Client: The target is a SpoVT/AbrB family transcription regulator, possibly just one domain of it: MEESNMAEEVLLRFHAKISSGGRITLPETSRKYLKLKNGDFVKIRVKKVKFDESKLTIRRISEAVVYGKVASRGQITIPKHIMQALGLREGDIVEVDLLEFSYAPS
The starting binder is a nanobody: QVQLVESGGGLVQAGGSLRLSCAASGSIFFIIAMGWYRQAPGKERELVAAIISNLKTYYADSVKGRFTISRDNAKNTVYLQMNSLKPEDTAVYYCNFAVYLRGNRRGEDDRYWGKGTPVTVSS

Co-folded model of the target and the binder:
């Protein structure tokens, strides 16, 4: 049974600038807190946002869920089809919710 | 709720420096933006400097090159280093935080203001 308004627990929320290859970096402090390392898996919600500097406000434009693998230095790749669907490109800032994670088998 | 505590204002001679601090306390889940506004007598409150998403900084043209905004994420604190102060910088300086509160699932951000800290720059 799926509810459209079911609340999901957000474990972490951060903002990131998209680098080449659609990569975003999970902050080091967050990785240390959750003991996340290279090879672990994450479920994130990536949100396209717009800042209004004059009012210091943020508007959420669109979002998508991404299942990813944590790479070296905490990088997570946003797939090209998600980048295209949200109209995201290198240099854009996104709001990221960490929804779930799991440690890779050793 | 969130409380903002400003400090560092005062009287200083033109050409001098001051460092303002603003610390936030309360049930903050995430800080979206932190900034400094100022209001001189008879003028509207204006945005002076801001940090947005810990990734972008904004400065009003009148303070570029003289003021530096910075933050200490561990302390939820924003600073404004004000150098080469001019009499035109005389104002009450207010910090402002835009935050998501703990327990706010997908609601709007909340904004909080400090009470203000007066800065007077004499010639």
């Amino acid at each position: 049974m799926e509810e459209s308004n079911m609340a999901e627990e957000v474990l972490l929320r951060f903002h990131a600038k998209i680098s080449s290859g659609g990569r975003i970096t999970l902050p080091e402090t967050s990785r240390k807190y959750l003991k996340l390392k290279n090879g672990d898996f994450v479920k994130i919600r990536v949100k396209k946002v717009k800042f209004d500097e004059s009012k210091l406000t943020i508007r959420r434009i669109s979002e998508a869920v991404v299942y990813g693998k944590v790479a070296s230095r905490g990088q997570i790749t946003i797939p090209k089809h998600i980048m295209q669907a949200l109209g995201l490109r290198e240099g854009d800032i996104v709001e990221v919710d960490l929804l779930e994670f799991s440690y890779a088998p050793s | 709720q969130v409380q903002l505590v400003e400090s560092g204002g005062g009287l200083v001679q033109a050409g001098g420096s001051l460092r303002l601090s603003c610390a936030a306390s309360g049930s903050i889940f995430f800080i979206i933006a932190m900034g400094w506004y100022r209001q001189a007598p008879g003028k509207e409150r204006e945005l002076v400097a801001a940090i947005i998403s810990n990734l972008k900084t904004y400065y009003a043209d009148s303070v570029k090159g003289r003021f530096t905004i910075s933050r200490d994420n561990a302390k939820n604190t924003v600073y404004l280093q004000m150098n080469s102060l001019k009499p035109e910088d005389t104002a009450v300086y207010y910090c402002n935080f835009a935050v998501y509160l703990r327990g706010n699932r997908r609601g709007e951000d909340d904004r909080y203001w400090g009470k203000g800290t007066p800065v007077t720059v004499s010639s």
Which site are we discussing?

Consultant: It covers target residues E8 to K17, F51 to R60, E63, I93 and E95, mostly in strands. Numbering runs sequentially along each chain, without an antibody scheme. All structures and binding effects here are computed, and none is measured. We compare each variant with the parent, the best design so far.

Client: What does A to L at position 98 do?

Consultant: The old contacts of this CDR3 alanine are unknown, because the starting design has no reliable pose. The variant ranks better and becomes the parent. L98 only grazes target L56, T57 and I58. Extra hydrophobic bulk may help settle the loop, but such light contact explains little.

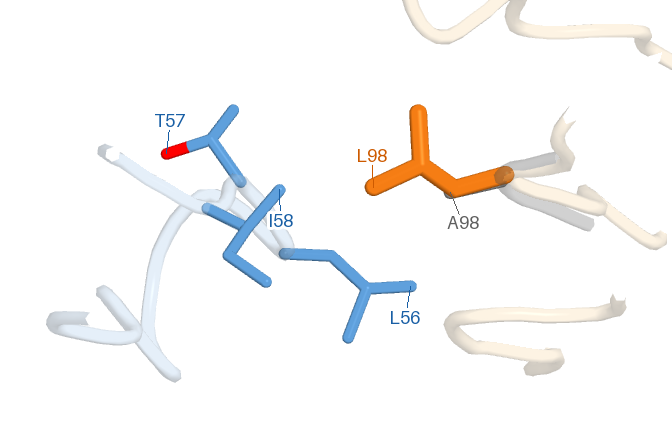
A to L at position 98 beside target L56, T57 and I58, with the old side chain gray, the new one orange and target residues blue. Throughout, dashed lines are the polar contacts of just the one model drawn; only those that persist from model to model count as bonds in the text.

Client: And I to V at position 51?

Consultant: I51, in CDR2, has no persistent contact with the target. The substitution is predicted to be neutral, so the parent stays. Valine makes no lasting contact either, although binder L47 now rests against target S54.

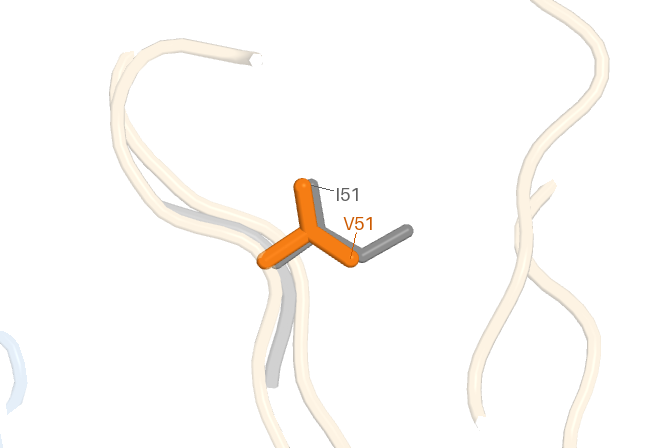
I to V at position 51, with no target residue near enough to draw.

Client: What about S to L at position 53?

Consultant: This CDR2 serine lies against target H15 and hydrogen bonds to it. Leucine ranks worse, and the complex can no longer be placed reliably. Losing the hydroxyl and adding bulk could both contribute.

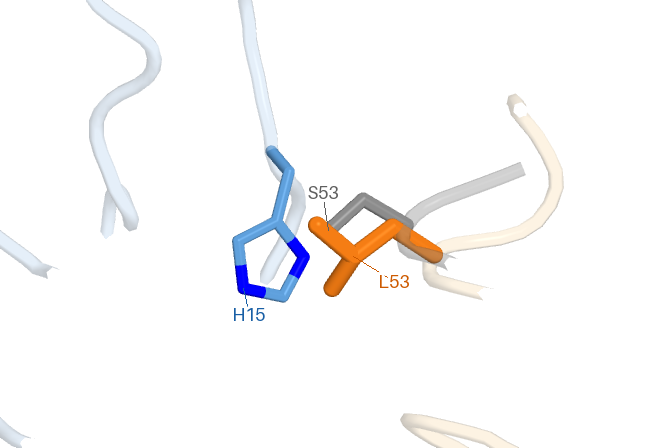
S to L at position 53, with target H15.

Client: Suppose we combine F to Q at position 30 with S to H at position 53?

Consultant: F30, in CDR1, covers target R13, F14 and H15, next to the serine's bond with H15. The pair is predicted to be deleterious. Q30 merely brushes R13. H53 keeps the hydrogen bond and packs against target H15, F51 and I93, while binder Y37 meets target L56. Lost aromatic packing is a plausible cause, but the substitutions' effects cannot be separated.

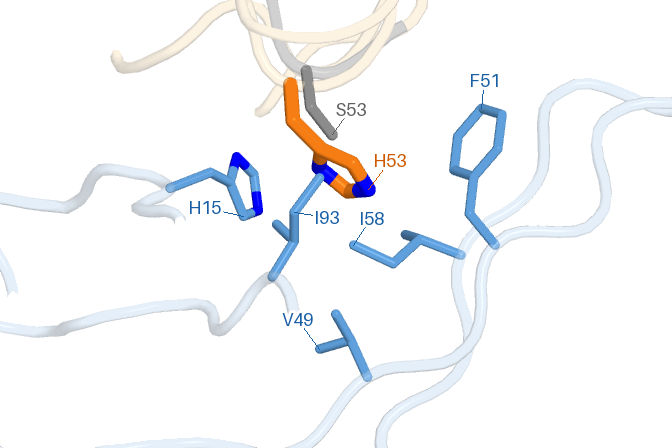
S to H at position 53 among target H15, F51 and I93.

Client: How does F to W at position 29 fare?

Consultant: F29, also in CDR1, lies along target V10, L11, L12 and R13. The variant ranks about level with the parent and is not kept. Tryptophan only skims L12 and R13, so the larger ring apparently offers no advantage.

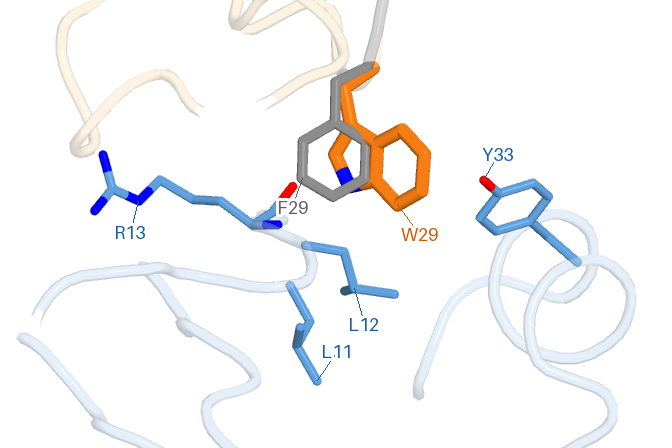
F to W at position 29 near target L11, L12 and R13, with the old binder overlaid on the new pose.

Client: And Y to E at position 100?

Consultant: Y100, in CDR3, packs against target R13, R60 and E95, hydrogen bonding to the latter two. This variant ranks far better and is the new parent. E100 still rests on R13 and forms salt bridges with R13 and R60, while binder L55 gains packing on target H15 and A16. Pairing a carboxylate with the arginines probably outweighs repulsion from nearby E95.

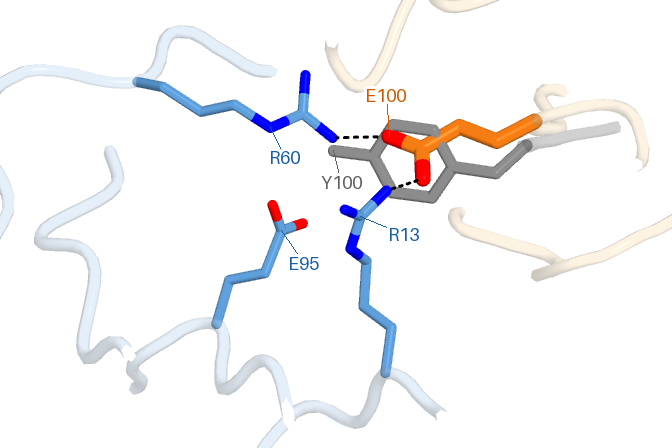
Y to E at position 100, with target R13, R60 and E95.

Client: What happens with K to P at position 56?

Consultant: The binder's K56, in CDR2, forms a salt bridge with target E53 and leans on target I93. Proline is predicted to be strongly deleterious. It holds no steady contact, and binder L55 comes away from H15 and A16. Besides removing the charge, proline may distort the backbone that positions its neighbor.

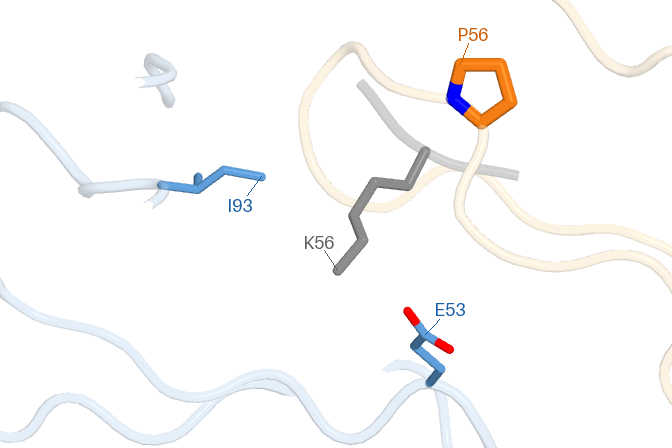
K to P at position 56, with target E53 and I93.

Client: What about I to N at position 32 together with Y to K at position 58?

Consultant: I32, in CDR1, sits against target I58, and Y58, in CDR2, just reaches target E53. Together the substitutions rank far worse. N32 hydrogen bonds to target R60 and K58 packs against E53, but binder E100 loses its packing on R13. This variant alone cannot apportion the blame.

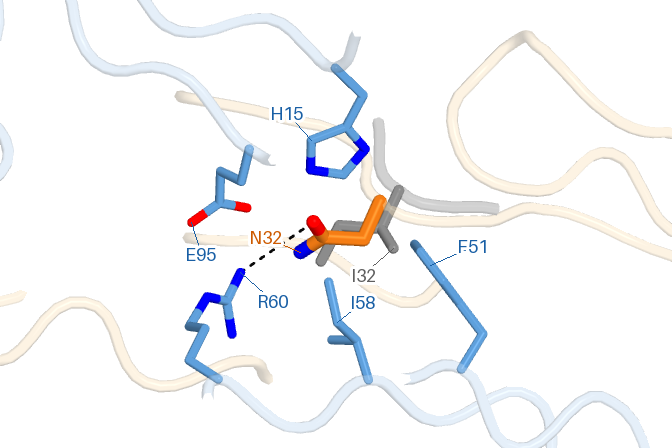
I to N at position 32 among target F51, I58 and R60.

Client: Then Y to K at position 58 alone?

Consultant: The tyrosine has only that faint contact with target E53. Lysine ranks worse. It lies against E53 without a predicted salt bridge, and the contacts do not explain the decline.

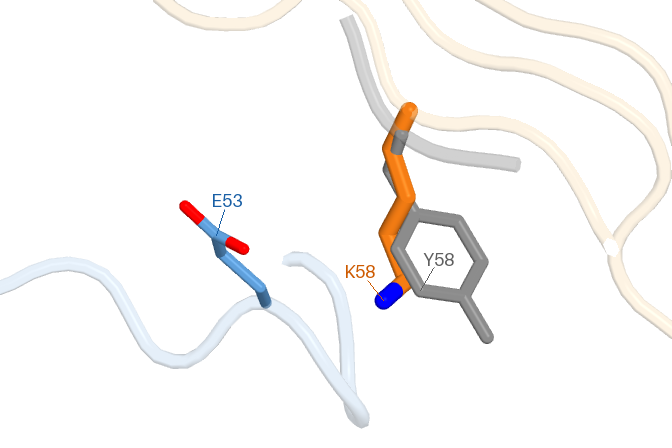
Y to K at position 58 beside target E53.

Client: And I to N at position 32 alone?

Consultant: Here the parent's isoleucine again packs against target I58. The predicted effect is strongly deleterious, with no dependable pose left. A polar amide probably suits this hydrophobic spot poorly, and it could account for much of the pair's decline.

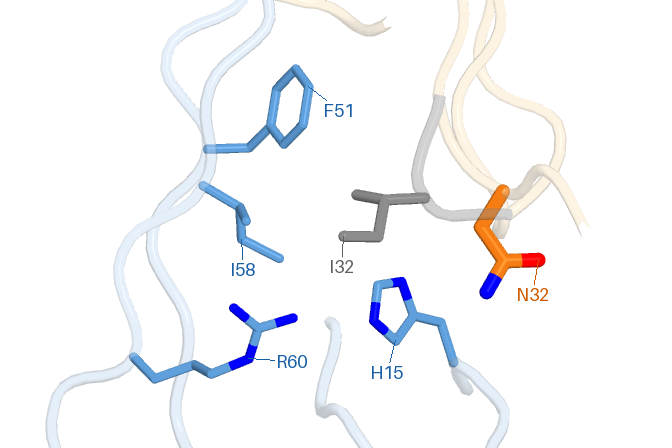
I to N at position 32 near target F51, I58 and R60, with the variant overlaid on the earlier design's pose.

Client: What does D to N at position 109 do?

Consultant: D109, in CDR3, makes a salt bridge with target R60. The variant ranks worse. N109 hardly reaches R60, although binder E100 is no longer close to the like charge of E95. Since the two side chains are similar in shape, the missing charge is the likely cause.

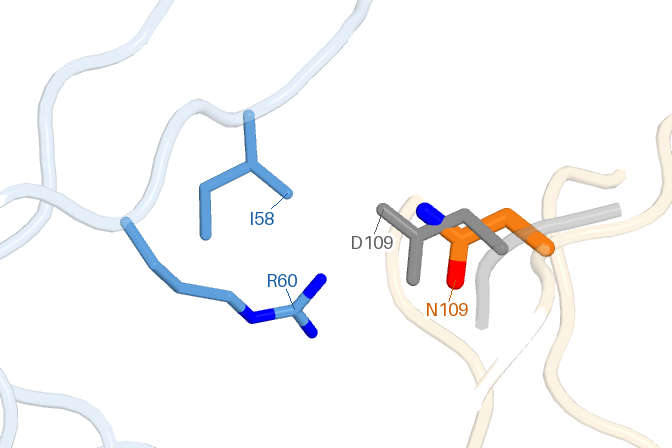
D to N at position 109, with target I58 and R60.

Client: How about N to V at position 96 with D to E at position 110?

Consultant: Both are in CDR3, where N96 grazes target L56 and D110 has no stable contact. The combination is predicted to be beneficial, and both substitutions pass into the parent. V96 still only grazes L56, and E110 makes no lasting contact. Valine might favor the local strand conformation, but the contacts offer no explanation, and neither substitution can be credited alone.

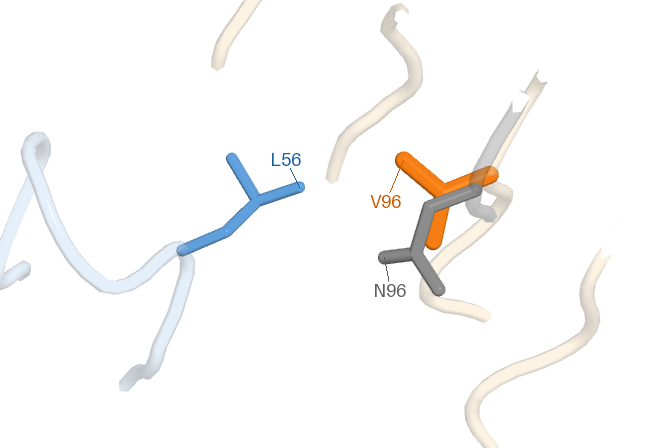
N to V at position 96 near target L56.

Client: On that parent, what about I to N at position 32 with I to V at position 51?

Consultant: I32 now packs against both target F51 and I58, while binder I51 has no steady contact. The variant ranks far worse. N32 keeps contact with I58 and hydrogen bonds to R60, and V51 remains uninvolved. Binder K56 loses its packing on I93, and E100 draws away from R13 and E95. Asparagine is the likelier culprit, as the valine was neutral in an earlier parent.

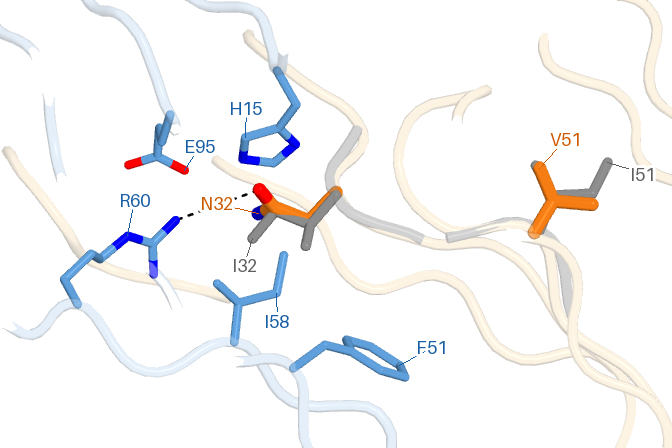
I to N at position 32 and I to V at position 51, with target F51, I58 and R60.

Client: And I to N at position 32 by itself in this background?

Consultant: Isoleucine again starts against target F51 and I58. Asparagine is predicted to be deleterious, though less severely than the pair. It touches I58 and bonds to R60 but gives up F51, and binder F29 slips off target L11. The hydrogen bond apparently cannot repay the lost hydrophobic packing.

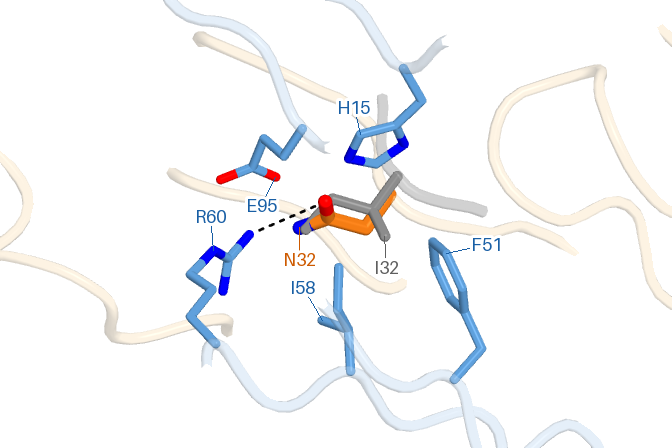
I to N at position 32, with target H15, F51, I58 and R60.

Client: What about F to R at position 29 plus R to L at position 111?

Consultant: F29 spans target V10 to R13, and R111, in CDR3, hydrogen bonds to the backbone of target L56. This pair ranks far worse. R29 barely meets V10, and L111 only brushes L56. Binder F30 loses F14 and H15, and binder A33 loses L56, which binder L47 now contacts. Both ends of the site appear disturbed, so either substitution could be responsible.

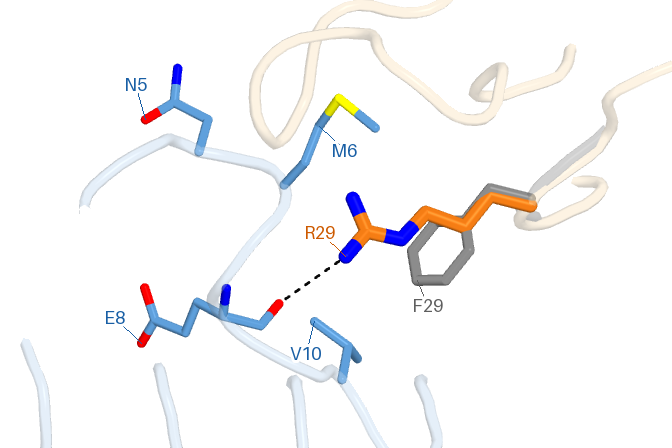
F to R at position 29 near target E8 and V10, with the old binder overlaid on the new pose.

Client: And F to L at position 29?

Consultant: The ring covers that same target stretch, V10 to R13. Leucine ranks worse. It retains L12 and R13 but loses V10 and L11, and binder E100 moves away from E95. Tryptophan was neutral earlier despite sparse contact, so aromatic character may matter more than coverage alone.

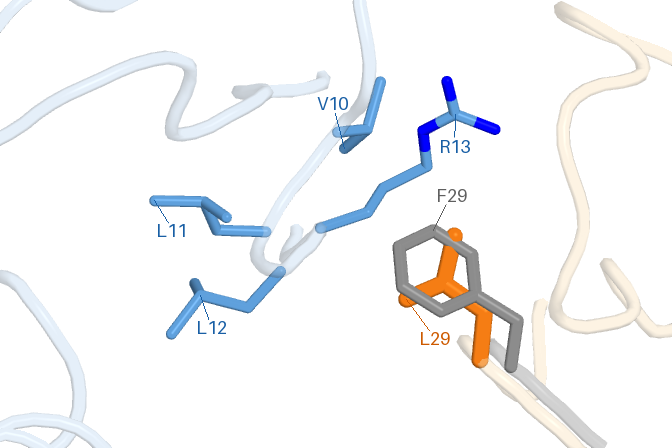
F to L at position 29 along target V10, L11, L12 and R13.

Client: What comes of E to W at position 100 with G to K at position 107?

Consultant: E100 bridges target R13 and R60 near E95, and G107, also in CDR3, lightly touches R60. The prediction is deleterious. W100 packs against R13 without the salt bridges, and K107 finds no steady partner. Removing an acid and adding a base near arginines probably hurts, though their shares are unresolved.

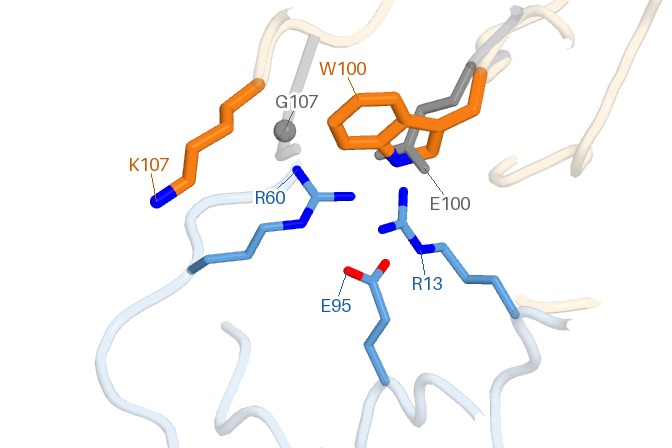
E to W at position 100 and G to K at position 107, with target R13, R60 and E95.

Client: And L to G at position 55?

Consultant: This CDR2 leucine nestles against target H15, A16 and I93. With glycine, the design ranks worse. G55 holds no contact, binder F29 leaves target L11, and binder I52 leaves target E53 and L56. New packing of binder N54 on H15 and binder V96 on L56 apparently cannot replace the leucine.

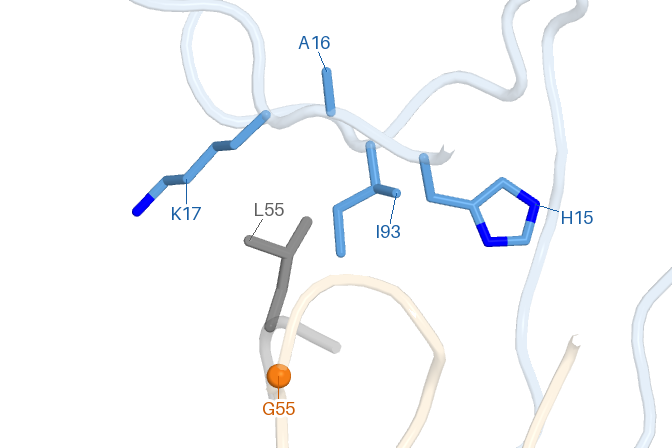
L to G at position 55, with target H15, A16, K17 and I93.

Client: Which design is best overall?

Consultant: The one carrying A to L at position 98, Y to E at position 100, N to V at position 96 and D to E at position 110. It ranks far better than the start, with moderate confidence in its predicted interface.
Its sequence is: QVQLVESGGGLVQAGGSLRLSCAASGSIFFIIAMGWYRQAPGKERELVAAIISNLKTYYADSVKGRFTISRDNAKNTVYLQMNSLKPEDTAVYYCVFLVELRGNRRGEDERYWGKGTPVTVSS

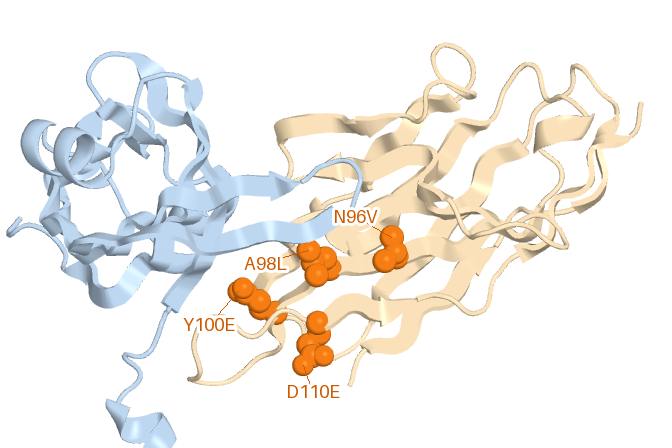
The final complex, with the target pale blue, the binder pale orange and side chains that differ from the start as orange spheres.

Client: So what does this target want from a binder?

Consultant: The predictions favor acidic side chains facing its arginines, with binder E100 pairing with R13 and R60, and D109 with R60. They also favor hydrophobic cover: binder F29 and F30 along target V10 to H15, I32 against target F51 and I58, and L55 against target H15, A16 and I93. Binder A33 and I52 pack on target L56.

Polar contacts complete the modelled interface, with binder S53 bonding to target H15, K56 pairing with target E53, and R111 bonding to the target L56 backbone. The evidence for F30 and R111 is weaker, since neither changes alone. Binder L98 and the V96 and E110 pair are favored for less clear reasons.

The predictions argue against neutralizing the binder's acids at 100 and 109, and against asparagine at 32, leucine at 29 or 53, glycine at 55, proline at 56 and lysine at 58.